# Mutating a nanobody against a bacterial SCP2 domain-containing protein

The starting design was a 118-residue nanobody with no reliably predicted position on its target, a bacterial SCP2 domain-containing protein. All structures and binding effects described here were computed and would need confirming by experiment.

Target sequence: MSDLNNDIEEVIKNLKLADRKSLNNIYLQLIDEQNENIFINLDTGESIKELLHNTHSLIIKMSIQTFNELKNNEKHPEDLMFEEKIKISGDLKLLQ

Starting nanobody: QVQLVESGGGLVQPGGSLRLSCAASGFTFSRYWMNWYRQVPGQGLEWVTSISYGGTTFYADSVKGRFTVSRDNPKSTVSLQMNSLKPEDTGVYYCMAFQLFDPPDQHWGQGTQVTVSS

Co-folded model of the target and the binder:
Amino acid sequence: MSDLNNDIEEVIKNLKLADRKSLNNIYLQLIDEQNENIFINLDTGESIKELLHNTHSLIIKMSIQTFNELKNNEKHPEDLMFEEKIKISGDLKLLQ
Amino acid sequence: QVQLVESGGGLVQPGGSLRLSCAASGFTFSRYWMNWYRQVPGQGLEWVTSISYGGTTFYADSVKGRFTVSRDNPKSTVSLQMNSLKPEDTGVYYCMAFQLFDPPDQHWGQGTQVTVSS
């Protein structure tokens, strides 16, 4: 199985986030086939089951299937956004 | 020329309602996520709500159940219905259009004042 940190780095690259100064307060919300949530801090790689949402954070939401398509370059990120397979909520200023 | 123009702000009593509108022009509206932010005195700029290309909505916890965002792609407008207003909702409300790719892009409106006071 791939190293999760390497997978996260590839997804950050494909989302065009790799050249940012900091990914602090930016989280990836992954939803598995049982509709269980995993939140990943994109700055540290730390995962948690629950996130206290606030007005100063950004959440990028996708299924594990979409995560795999993105990390493997199987789909263009723009197409995934138009298909509503990647959803973004919270403080979009964090993306500049 | 990109423009976002907010309207509908004003003075209202606690418990009252307001409907904000944002008219967009100069870009392909249907390709942008639309957002509302507010500048609250003493708190800086905070995210309030977002609506995706297909109409999926997201809300800050402080406004869930009270605020409703909607978009009308043919008219290039986004609206914010604000119910059960509280003094802490006082602020300048900004409409923002966001695109992540090719290139990443944000457009901001001028803001509209909402004042909730007895």
């Amino acid at each position: 199985m791939s190293d999760l940190n390497n997978d996260i780095e590839e997804v950050i690259k494909n989302l065009k986030l790799a050249d940012r100064k900091s990914l602090n307060n930016i989280y990836l919300q992954l939803i598995d086939e049982q509709n269980e949530n995993i939140f990943i801090n994109l700055d540290t790689g730390e995962s948690i089951k629950e996130l206290l949402h606030n007005t100063h954070s950004l959440i990028i939401k996708m299924s594990i299937q979409t995560f795999n398509e993105l990390k493997n370059n199987e789909k263009h990120p723009e197409d995934l956004m138009f298909e509503e397979k990647i959803k973004i909520s919270g403080d979009l200023k964090l993306l500049q | 020329q990109v423009q976002l123009v907010e309207s509908g702000g004003g003075l209202v009593q606690p418990g009252g309602s307001l409907r904000l509108s944002c008219a967009a022009s100069g870009f392909t509206f249907s390709r942008y996520w639309m957002n509302w932010y507010r500048q609250v005195p003493g708190q800086g700029l905070e995210w309030v709500t977002s609506i995706s290309y297909g109409g999926t909505t997201f809300y800050a916890d402080s406004v869930k159940g009270r605020f409703t965002v909607s978009r009308d792609n043919p008219k290039s407008t986004v609206s914010l219905q604000m119910n059960s207003l509280k003094p802490e909702d006082t602020g300048v409300y900004y409409c923002m259009a966001f695109q992540l790719f090719d290139p990443p892009d944000q457009h901001w409106g001028q803001g509209t004042q909402v004042t909730v006071s007895s």

Each round mutated the parent, the best design up to that point. Residues are numbered sequentially along each chain, without an antibody numbering scheme.

## Round 1: Gln99Arg

Nanobody Gln99, in CDR3, had no known partner. Replacing it with arginine was predicted to be unfavorable. The added positive charge produced no settled pose, and the starting design remained the parent.

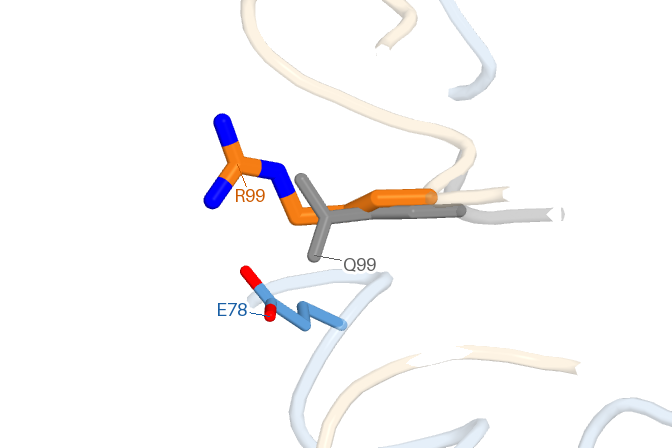
Gln99Arg near target Glu78, with the old side chain in gray, the new one in orange and target residues in blue. Only one of the repeated predictions is pictured each time, with dashes for its possible hydrogen bonds; only those that persist from model to model count as bonds in the text.

## Round 2: Asn35Glu, Tyr53Arg and Phe101Tyr

These mutations changed one residue in each CDR, none with established contacts. In predicted binding, the set was a step backward and was dropped. Placement remained uncertain, leaving the loss unexplained.

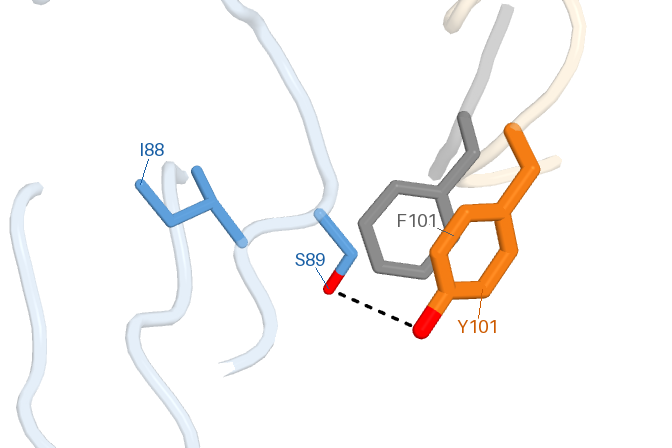
Phe101Tyr with target Ile88 and Ser89, the old binder overlaid on the new pose.

## Round 3: Arg31Asn, Thr56Gln and Gln106Trp

Again, one residue with unknown partners changed in each CDR. This variant's modelled binding was weaker than the parent's. It lacked a dependable pose, and no single mutation could be blamed.

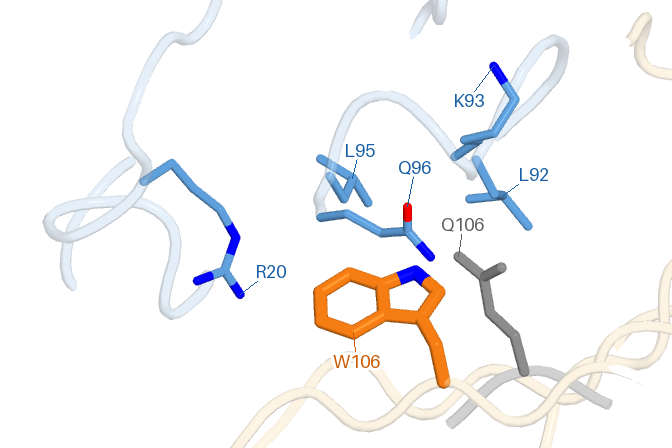
Gln106Trp with target Arg20, Leu92, Lys93, Leu95 and Gln96.

## Round 4: Asn35Val, Tyr53Ile and Phe98Tyr

Two aliphatic side chains and a tyrosine replaced CDR residues with no assignable contacts. Together they weakened predicted binding and were discarded, with the interface still undefined.

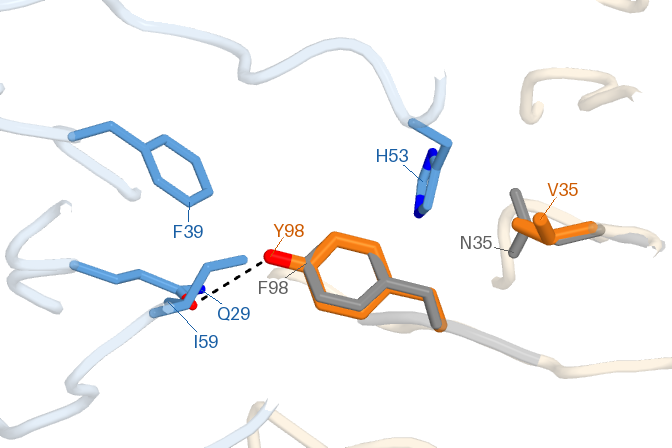
Phe98Tyr and Asn35Val with target Gln29, Phe39, His53 and Ile59, the old binder overlaid on the new pose.

## Round 5: Tyr53Ser

Tyr53 in CDR2, whose partners were unknown, was shortened to serine. The computed effect on binding was unfavorable. No trustworthy pose emerged to explain it, and tyrosine stayed.

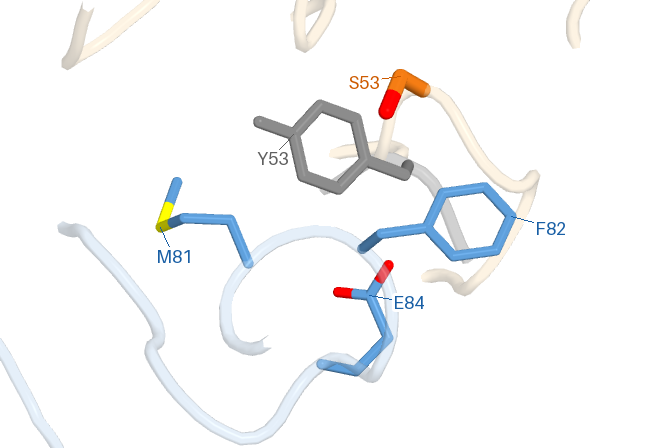
Tyr53Ser with target Met81, Phe82 and Glu84.

## Round 6: Phe58Met

Flexible methionine replaced the ring of Phe58, another CDR2 residue without established contacts. The prediction was unfavorable and the pose unresolved, so phenylalanine was retained.

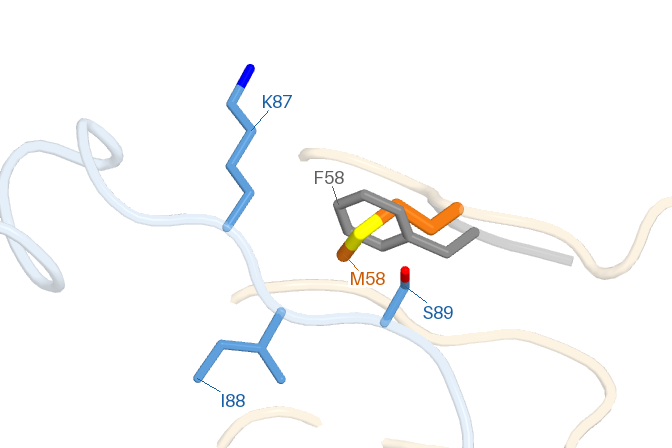
Phe58Met with target Lys87, Ile88 and Ser89.

## Round 7: Asp102Val

This mutation removed a CDR3 negative charge that had no identified partner. For predicted binding it was a setback. The nanobody still could not be placed reliably, and the parent was unchanged.

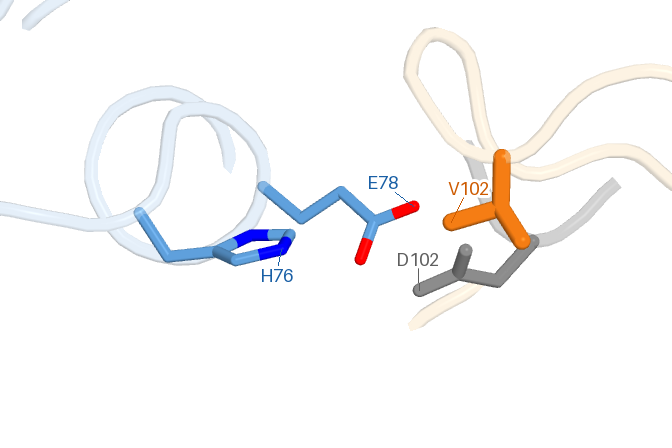
Asp102Val with target His76 and Glu78.

## Round 8: Leu100Tyr, Phe101Leu and Gln106Tyr

Three CDR3 residues, all without defined contacts, changed together. The variant's predicted binding was stronger, and it became the parent.

A credible pose now appeared. Nanobody Tyr100 lay against target Pro77, Met81, Ile88 and Leu95 and hydrogen-bonded to the backbone of Leu15. Tyr106 rested on target Leu92 and Gln96 and hydrogen-bonded to the Leu92 backbone, while Leu101 only grazed target Glu78. Tyrosine plausibly suited both sites because its ring covers nonpolar surface while its hydroxyl can reach backbone atoms. This round could not apportion credit among the three.

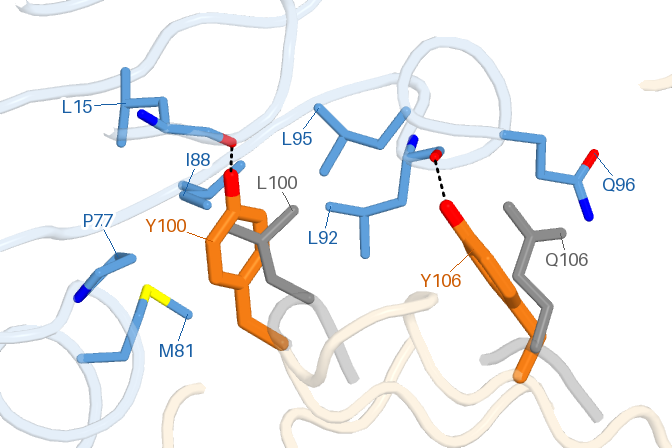
Leu100Tyr and Gln106Tyr with target Leu15, Pro77, Met81, Ile88, Leu92, Leu95 and Gln96.

## Round 9: Gly54Ile, Asp102Glu and Pro104Ala

In CDR2, the backbone of Gly54 hydrogen-bonded to target Glu84. In CDR3, Asp102 leaned on target Lys16, and Pro104 brushed Leu95. The three mutations greatly weakened predicted binding and were rejected.

The defined pose disappeared. Isoleucine may have strained a turn suited to glycine, or losing proline may have loosened CDR3, but neither was tested alone.

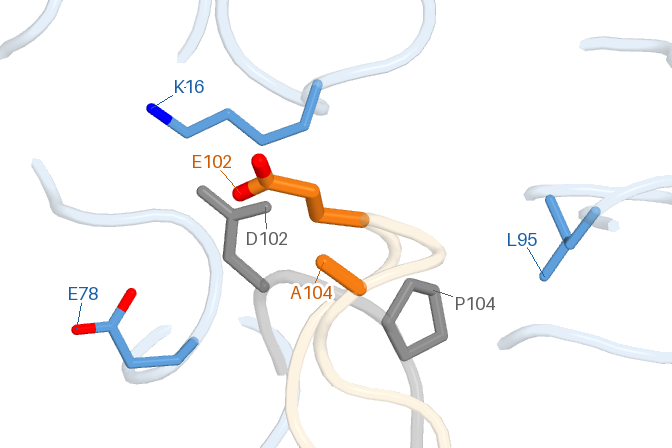
Asp102Glu and Pro104Ala with target Lys16, Glu78 and Leu95.

## Round 10: Tyr100Glu

Nanobody Tyr100 bridged the target's Leu15 backbone and the nonpolar cluster around Met81. The computed effect of glutamate there was strongly unfavorable, so tyrosine stayed.

No reliable pose survived. Glutamate probably failed by removing the ring's packing and bringing a charge into hydrophobic surroundings, close to the target's like-charged Glu78.

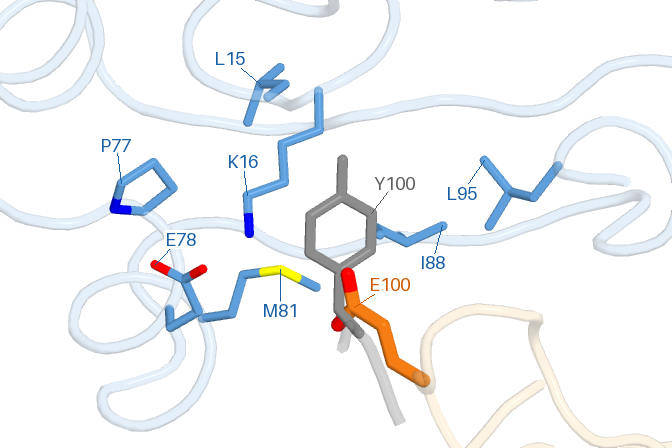
Tyr100Glu with target Leu15, Lys16, Pro77, Glu78, Met81, Ile88 and Leu95.

## Round 11: Asn35Thr

Asn35, in CDR1, made only glancing contact with target Leu92. Threonine was predicted to favor binding and was carried forward.

Thr35 touched Leu92 just as lightly, but contacts shifted elsewhere. Framework Tyr37 exchanged a hydrogen bond to the target's Gly90 backbone for one to Asp91 and packed against Lys93, while Pro104 settled onto target Leu95. Nanobody Arg31 lost contact with target Phe82, as did Trp47 with His53. The benefit was probably indirect, since position 35's own contacts did not explain it.

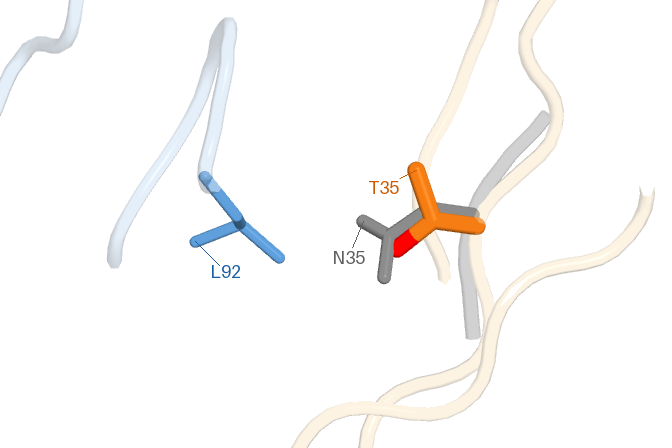
Asn35Thr with target Leu92.

## Round 12: Gln99Arg

In the current parent, Gln99 had no persistent contact with the target. In predicted binding, arginine was an improvement, and it was kept.

Arg99 lay along target Glu78 and formed a salt bridge with it. Nanobody Arg31 also paired with Glu78 and regained Phe82, while Phe98 met target Met81. The same mutation had lost in round 1, suggesting that the charge helped only once the nanobody was held facing this acidic helix.

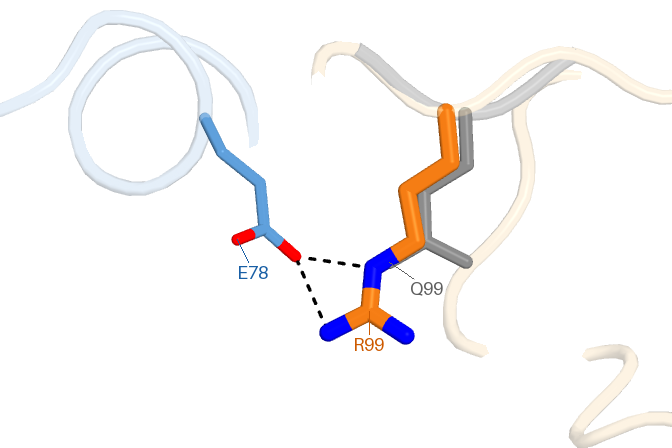
Gln99Arg with target Glu78.

## Round 13: Tyr53Ser

Nanobody Tyr53 now packed against target Met81 and Phe82. The serine variant's modelled binding was stronger than the parent's, and it took over.

Ser53 kept only the Phe82 contact, but nanobody Arg31 gained a salt bridge to target Asp79, and Thr56 a hydrogen bond to Glu84. Removing the ring may have let these neighbors approach more closely. That would also fit round 5, where there was no settled interface to tighten.

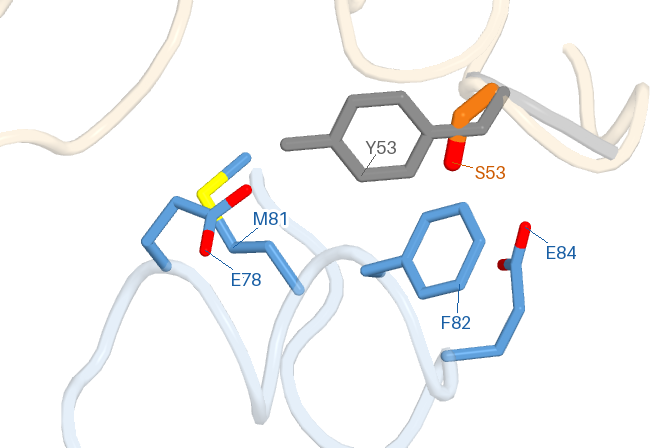
Tyr53Ser with target Glu78, Met81, Phe82 and Glu84.

## Round 14: Leu101Phe

Nanobody Leu101 rested against target Glu78. Restoring the original phenylalanine sharply weakened predicted binding, so leucine remained.

Phe101 still touched Glu78, but the salt bridge between nanobody Arg31 and target Asp79 was lost. The larger ring may have disturbed the fit along this helix, although the contacts hardly accounted for so large a drop.

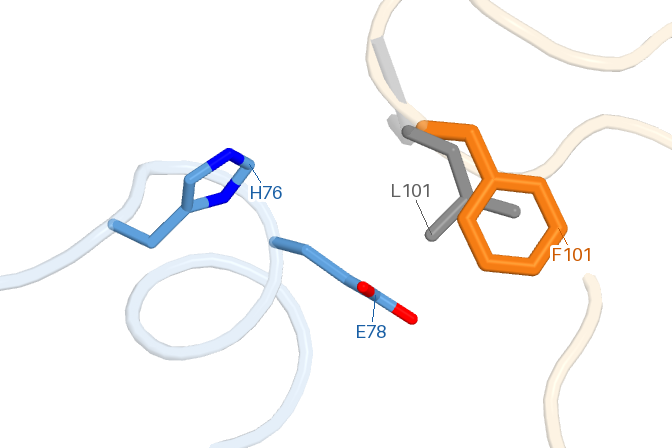
Leu101Phe with target His76 and Glu78.

## Round 15: Ser52Pro

Ser52, in CDR2, hydrogen-bonded to target Glu84. Proline's computed effect on binding was unfavorable, and serine stayed.

Pro52 still touched Glu84 but had no hydrogen-bond donor to offer the carboxylate, which was the likely cost.

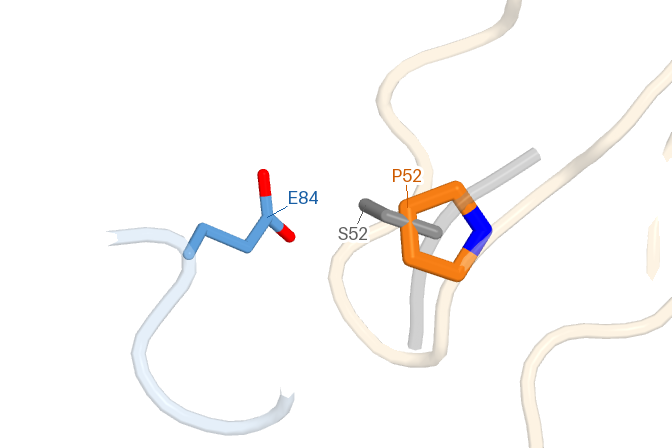
Ser52Pro with target Glu84.

## Round 16: Thr56His

Nanobody Thr56 also hydrogen-bonded to target Glu84. Histidine was predicted to be unfavorable and was not adopted.

His56 lay against target Lys87 instead. That packing apparently did not compensate for losing a short hydroxyl side chain well placed for the glutamate.

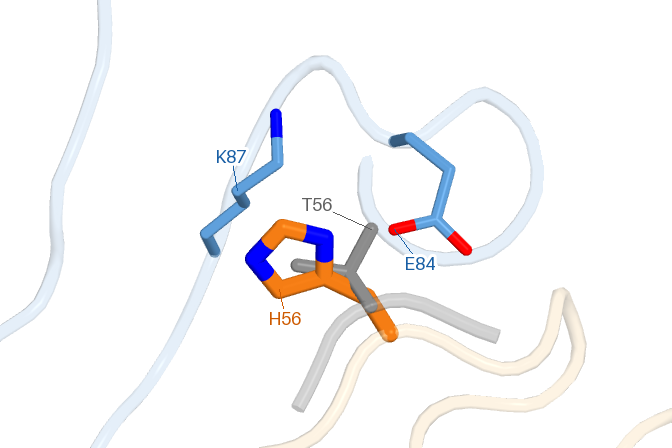
Thr56His with target Glu84 and Lys87.

## The resulting design

The best design came from round 13 and carried Asn35Thr, Tyr53Ser, Gln99Arg, Leu100Tyr, Phe101Leu and Gln106Tyr. Its predicted binding was far better than the starting design's, and its interface was modelled with confidence.

Final nanobody: QVQLVESGGGLVQPGGSLRLSCAASGFTFSRYWMTWYRQVPGQGLEWVTSISSGGTTFYADSVKGRFTVSRDNPKSTVSLQMNSLKPEDTGVYYCMAFRYLDPPDYHWGQGTQVTVSS

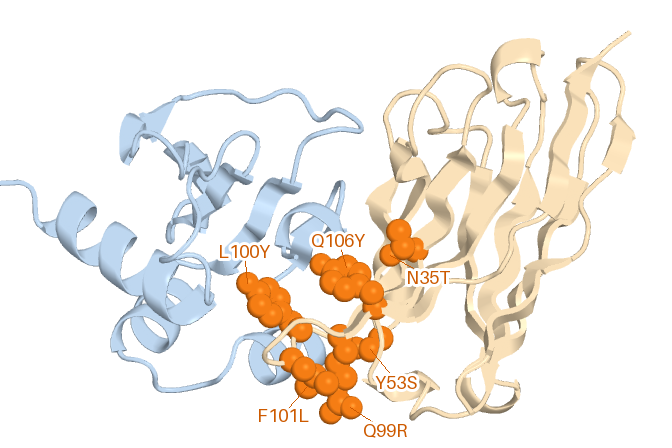
The whole final complex, with the target in pale blue, the nanobody in pale orange and side chains that differ from the start as orange spheres.

## What this target wants from a binder

The predictions favored a hydrophobic center with polar contacts around it. Nanobody Tyr100 covered target Pro77, Met81, Ile88 and Leu95 while hydrogen-bonding to the Leu15 backbone. Trp33, Phe98 and Tyr106 extended the aromatic packing, and framework Tyr37 and Trp47 engaged the target from Gly90 to Lys93, although these residues' individual contributions were not isolated.

Once that pose was established, the target's acidic residues favored complementary partners: arginines at nanobody positions 31 and 99 for Glu78 and Asp79, and the hydroxyls of Ser52 and Thr56, with the Gly54 backbone, for Glu84. Serine was preferred to tyrosine at 53, and threonine to asparagine at 35.

The predictions argued most strongly against glutamate at 100, phenylalanine at 101 and the combination of Gly54Ile, Asp102Glu and Pro104Ala. They also disfavored giving up either hydroxyl directed at Glu84.